Side chains at the interface of a minibinder and an ArsR-type domain

The surface covered by the binder ran along a target helix bearing a phenylalanine and two arginines, then onto the neighboring strands. The target was an HTH arsR-type domain-containing protein from Pseudomonadota, and the binder was a helical miniprotein of 79 residues. All structures and binding outcomes here were predicted by computation, and none was measured.

Target sequence: MSINAYPNFPVNELSRIFKLLSEPNRLRILCSMGLDCTPVSAIIAKTGLSQTNVSFHLRAMREAGVVKGERRGSFVFYCLYDYRLLDILSELEEWRSSSNTERQKQIV

Starting binder sequence: SIEEAFPKFLKEADQAYSYLEKEEKKKLIKQGMSEDEAEKAAQKKFGPSHPVYAEADNAETEEEIEAALKKIKKKYNLN

Each mutant carried substitutions in the binder and was compared with the parent, the best design up to that point.

The first mutant combined F6E, P48E and A56Y, and it appeared in the model to impair binding. No reliable pose emerged. The binder's Phe6 had packed on the target's Arg71 and Val76, its Pro48 on Ser55, Phe56 and Arg59, and its Ala56 backbone had hydrogen-bonded to Arg71. Charges in place of two nonpolar side chains may have spoiled the packing.

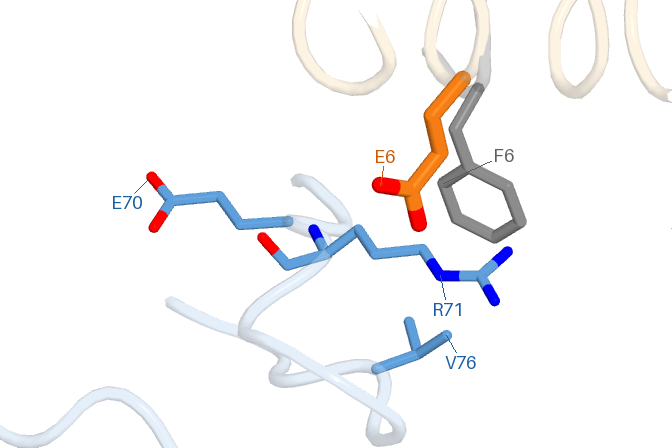
F6E in the parent's pose near target Glu70, Arg71 and Val76, with the old side chain gray, the new one orange and the target blue. These views use one predicted model apiece and draw its polar contacts as dashes; the discussion ignores those that don't recur across predictions.

For D14N with A56R, the predicted verdict was unfavorable, and the placement was uncertain. The binder's Asp14 had formed a salt bridge with the target's Arg62, which neutral asparagine could not reproduce. Arginine at binder position 56 might also have been repelled by the target's Arg71.

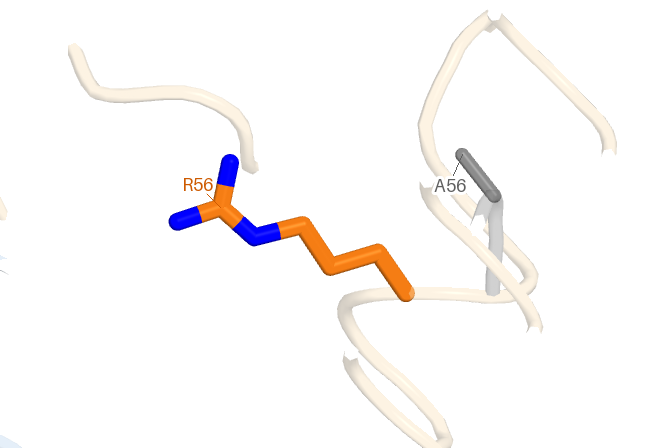
A56R in the parent's pose, with no target residue close enough to draw.

Against the parent, the F6Y, F46Y and G47Y mutant won on predicted affinity and became the new parent. The binder's Gly47 had only grazed the target's Arg59, whereas Tyr47 packed on Thr52, Asn53 and Phe56 and hydrogen-bonded to the Asn53 backbone. Binder Tyr6 kept the old contacts, and position 46 lost its backbone hydrogen bond to target Arg59.

The pose also shifted: binder Tyr17 met target Arg59, binder His50 met target Phe56, and binder Glu39 paired with target Lys19, while binder Pro48 left Phe56 and Arg59. The added ring at 47 was a plausible contributor, though it was not tested alone.

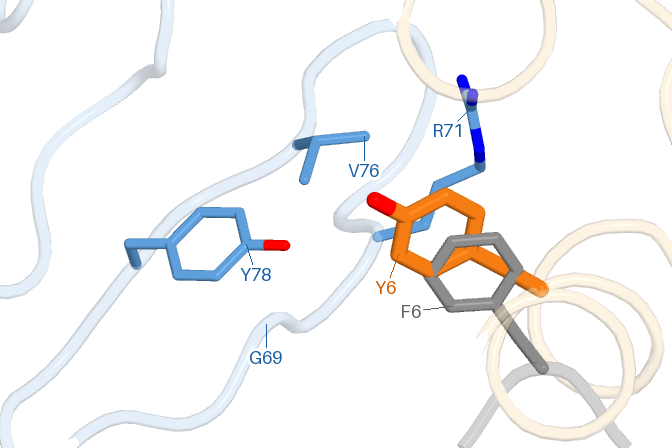
F6Y beside target Gly69, Arg71, Val76 and Tyr78.

The computed affinity conferred by P7S and E39Q exceeded the parent's, and both were kept. Binder position 7 had no steady contact before or after, and Gln39 gave up the salt bridge to the target's Lys19. The contacts did not explain the gain, although removing a proline may have steadied the first helix.

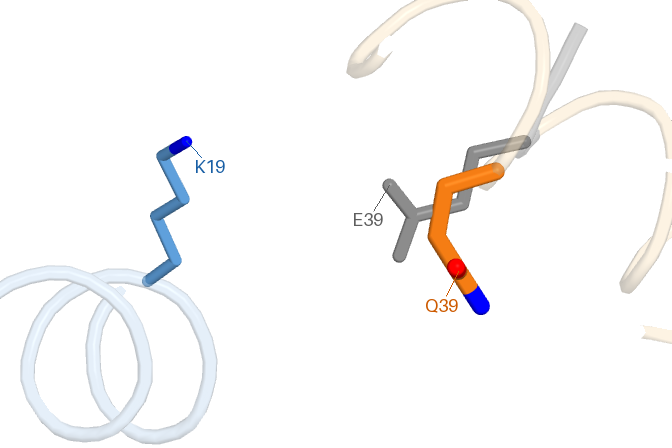
E39Q beside target Lys19.

Modeled together, E3Q, L10V and E21T appeared to impair binding severely, leaving no trustworthy pose. The binder's Glu3 had hydrogen-bonded to the target's Gly73 backbone, its Leu10 had packed on Arg62 and Gly69, and its Glu21 had paired with Arg59. Shorter side chains and lost negative charge could both have mattered.

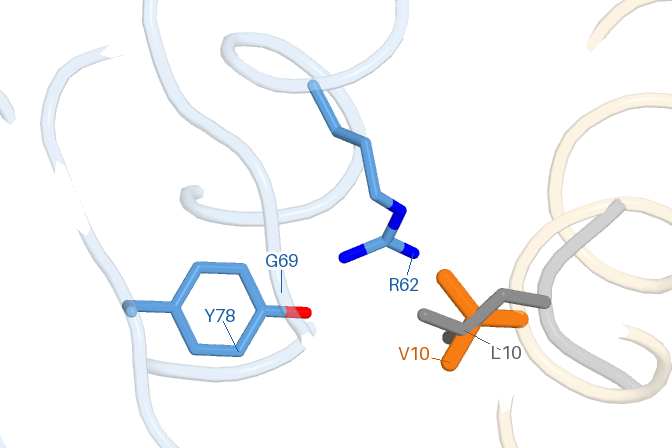
L10V in the parent's pose near target Arg62, Gly69 and Tyr78.

For K11N, Q39E and K70E, the predicted verdict was favorable, and all three were carried forward. The binder's restored Glu39 regained its salt bridge to the target's Lys19, while binder positions 11 and 70 stayed free of steady contacts. Each substitution made the binder more negative, which may have suited this arginine-rich surface.

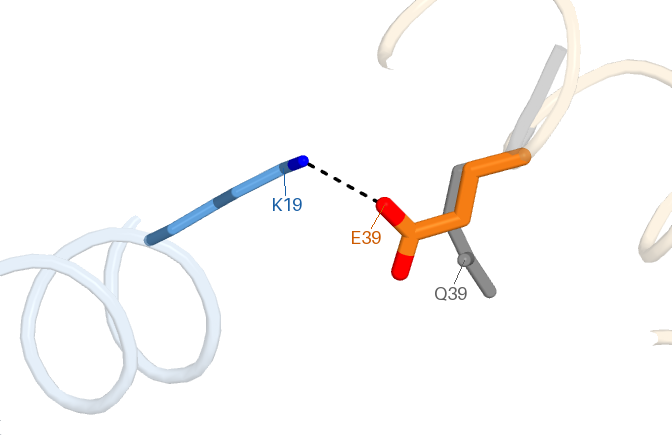
Q39E beside target Lys19.

The P51L mutant won on predicted affinity and replaced the parent. The binder's Pro51 had packed on the target's Thr52, but leucine only brushed Gln51 and Thr52. So little contact hardly explained the gain. Leucine, with the backbone NH that proline lacks, may have better suited the second helix.

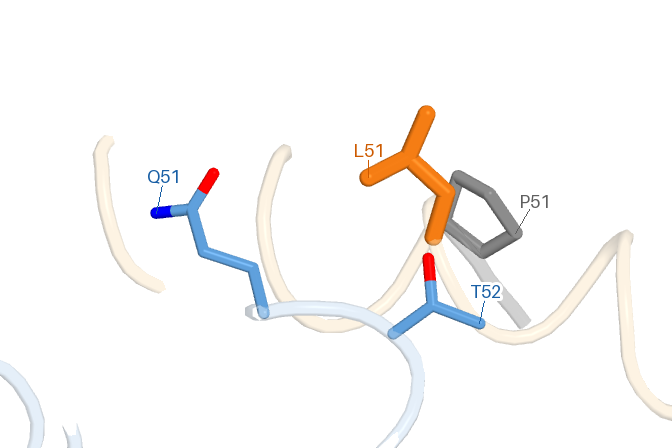
P51L beside target Gln51 and Thr52.

The expected affinity with E3D and D57V trailed the parent's by far, and the binder could not be placed confidently. Its Glu3 had packed on the target's Arg71 while reaching the Gly73 backbone, and its Asp57 had rested on Val76. Aspartate may have been too short at position 3, and valine at 57 removed a charge and favors helices poorly.

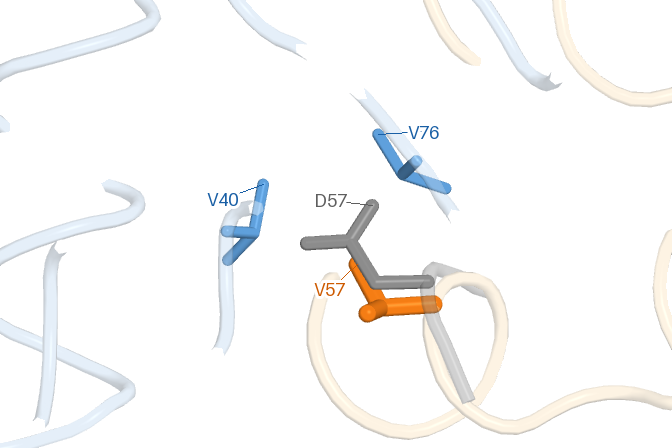
D57V in the parent's pose near target Val40 and Val76.

In the model, L51N with A59Y appeared to weaken binding greatly, and no convincing pose remained. The binder's Leu51 had made only glancing contacts, while its Ala59, in a loop, had hydrogen-bonded through the backbone to the target's Arg71. A bulky ring might have disturbed that loop, or asparagine the helix.

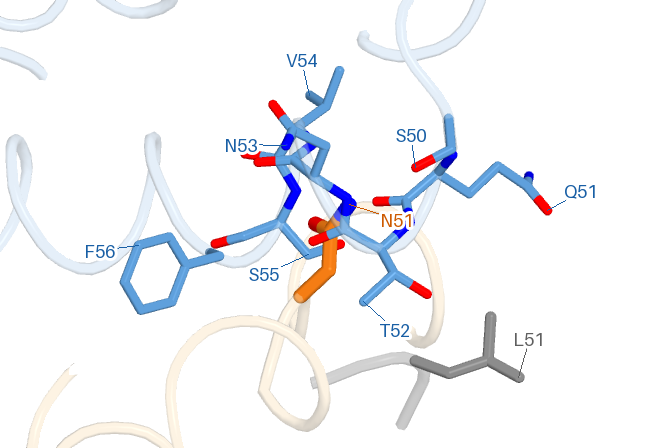
L51N in the parent's pose near target Gln51, Thr52 and Ser55.

For I2E, Y6I and D14H, the computed verdict was strongly unfavorable, with no dependable pose. The binder's Ile2 and Tyr6 had both packed on the target's Arg71, with Tyr6 also covering Glu70 and Val76. Flat rings pack well on arginine, so losing one probably hurt, as could losing the binder's Asp14 salt bridge to target Arg62.

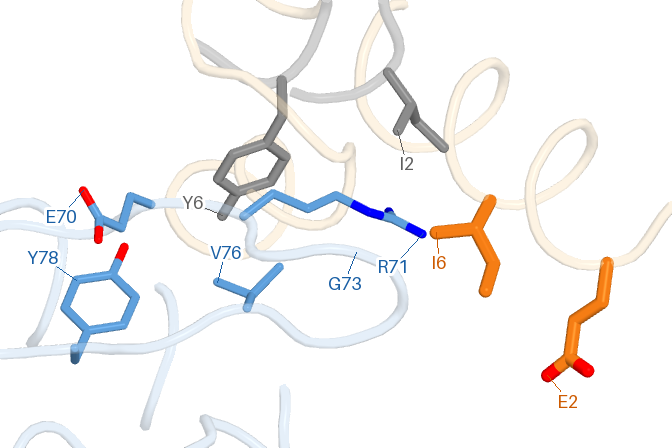
Y6I and I2E in the parent's pose near target Glu70, Arg71 and Val76.

The H50N mutant lost to the parent on predicted affinity. The binder's His50 had packed on the target's Ser55 and Phe56 and hydrogen-bonded to Arg59. Asparagine kept only the Phe56 contact, and the binder's Tyr53 also came away from target Ser55. The imidazole ring evidently offered reach and packing surface that a small amide lacked.

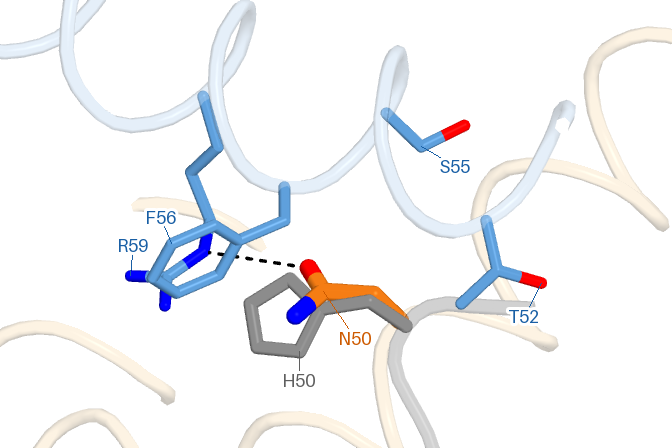
H50N beside target Thr52, Ser55, Phe56 and Arg59.

The predicted affinity conferred by Y6Q, Y47T and N58T fell far below the parent's, and the pose was unresolved. The binder's Asn58 had scarcely met the target's Gln51. Likelier causes were the two lost tyrosines, which had covered the target's strands at Arg71 and its helix at Thr52, Asn53 and Phe56.

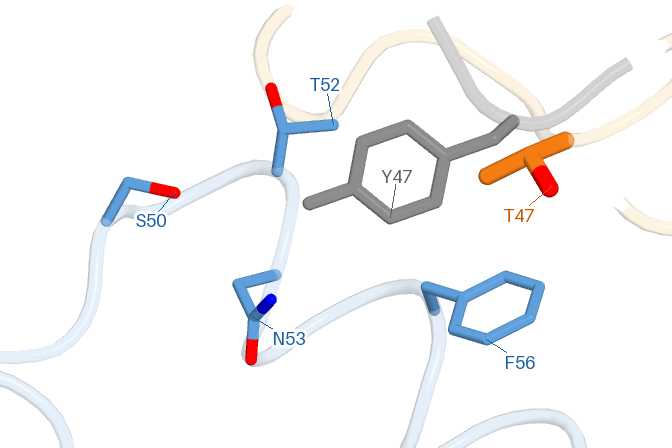
Y47T in the parent's pose near target Thr52, Asn53 and Phe56.

When Y6F, D14N and Y17L were modeled, binding appeared much impaired and no pose was secure. Phenylalanine at binder position 6 had packed on the target in the starting design. Suspicion therefore fell more on losing the binder's Asp14 and Tyr17, which had both packed on the target's Arg59, with Asp14 also bridging to Arg62.

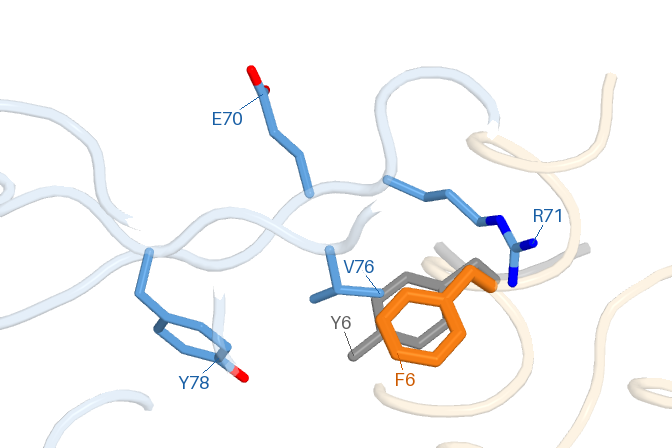
Y6F in the parent's pose near target Glu70, Arg71 and Val76.

For E24Y, Y47D and I72M, the predicted verdict was very unfavorable, without a credible pose. The binder's Glu24 and Ile72 had made no steady target contacts, although they might have supported the fold. A small, charged aspartate at binder position 47 seemed a poor replacement for a ring lying against the target's Phe56.

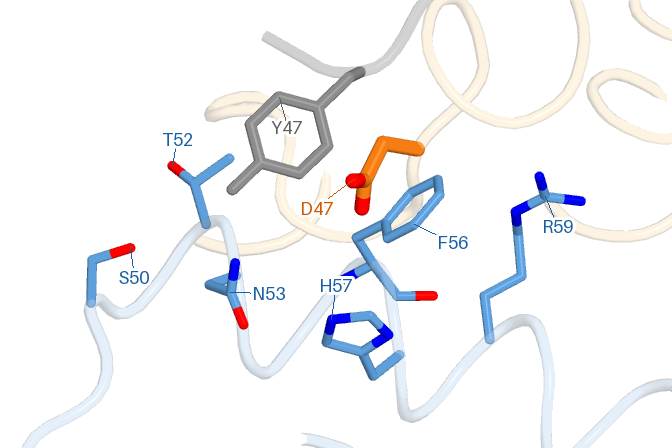
Y47D in the parent's pose near target Thr52, Asn53 and Phe56.

The Y53F mutant lost heavily on predicted affinity and yielded no reliable pose. The binder's Tyr53 had packed on the target's Ser55 and Arg59. Only a hydroxyl was removed, which suggested that this polar tip mattered, but it had shown no hydrogen bond to the target, so the contacts left the loss unexplained.

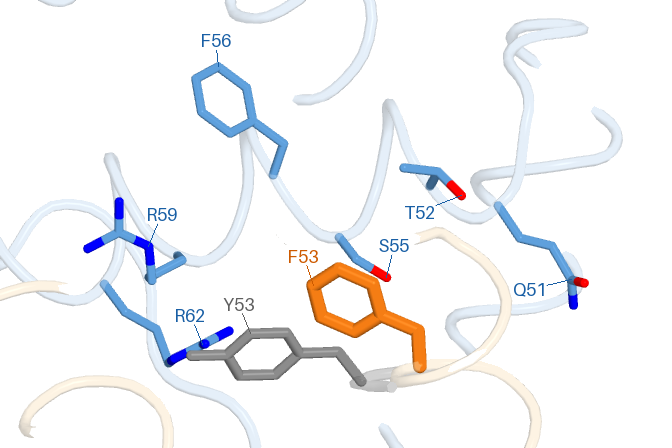
Y53F in the parent's pose near target Ser55, Arg59 and Arg62.

The computed affinity with I2E, Y47V and A59Q lagged far behind the parent's, and placement was again uncertain. The binder's Ile2 and Ala59 had both touched the target's Arg71. Valine at binder position 47, though hydrophobic, lacked both the breadth of tyrosine and a side-chain group able to hydrogen-bond with target Asn53.

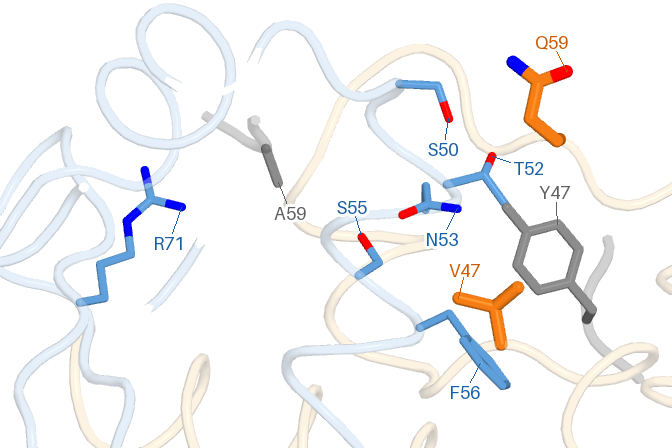
Y47V and A59Q in the parent's pose near target Asn53, Phe56 and Arg71.

Modeled alone, E3Y appeared to impair binding greatly. The binder's Tyr3 still packed on the target's Arg71, but the hydrogen bond to the Gly73 backbone disappeared, as did the distant one between binder Tyr47 and target Asn53. Packing alone apparently could not replace what the carboxylate had supplied.

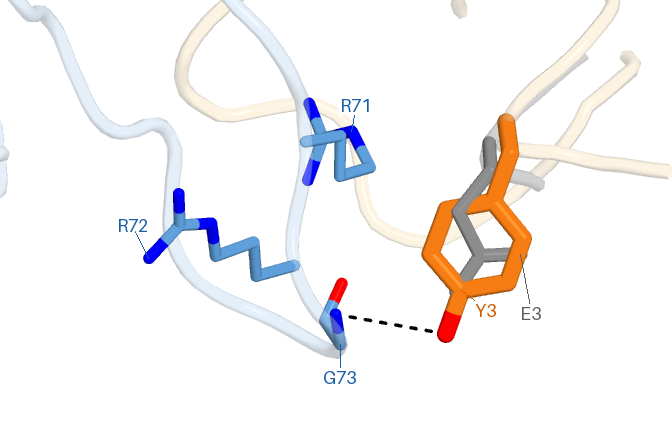
E3Y beside target Arg71, Arg72 and Gly73.

For E21Y, H50W and L51Q, the predicted verdict was sharply unfavorable, and the pose could not be trusted. The binder's Glu21 and His50 had held the target's Arg59 by a salt bridge and a hydrogen bond, while its Leu51 had made little contact. Tyrosine removed the charge, and tryptophan may have been too large for the space beside target Ser55 and Phe56.

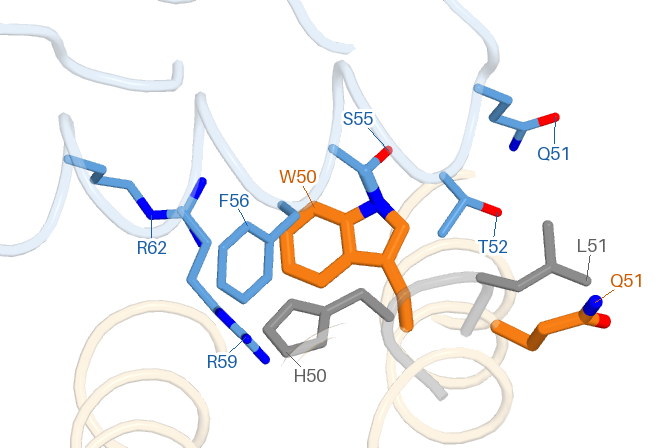
H50W and L51Q beside target Gln51, Ser55, Phe56 and Arg59.

The best design overall was the P51L mutant, which also carried F6Y, P7S, K11N, F46Y, G47Y and K70E. It was predicted to bind far better than the starting design, with a confidently modeled interface.

Final binder sequence: SIEEAYSKFLNEADQAYSYLEKEEKKKLIKQGMSEDEAEKAAQKKYYPSHLVYAEADNAETEEEIEAALEKIKKKYNLN

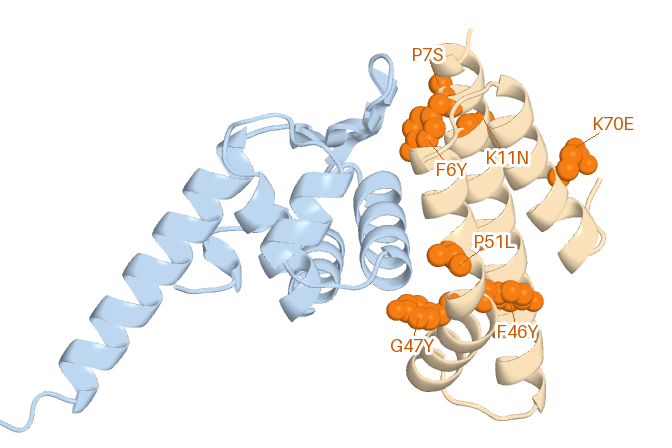
The final complex, with the target pale blue, the binder pale orange and side chains differing from the start as orange spheres.

Taken together, the predictions favored rings on the target's helix and acids facing its basic residues. On the helix around target Phe56 and Arg59, they favored binder Tyr17, Tyr47, His50 and Tyr53, with Glu21 pairing with Arg59 and Asp14 with Arg62, next to the packing of binder Leu10. Binder Asp36 and Glu39 paired with target Lys19, although one mutant improved while losing the Glu39 bridge. Around target Arg71, the favored binder residues were a nonpolar Ile2, a Glu3 reaching the target's Gly73 backbone, an aromatic ring at 6, Asp57 against target Val76 and a small Ala59.

Single substitutions gave the firmest evidence, supporting the binder's Glu3, His50 and Tyr53, and leucine over proline at 51; the other preferences were inferred from combined changes. The predictions argued against shrinking the interface rings, neutralizing the acids that faced arginines, and assuming that a change as small as removing a hydroxyl would be harmless.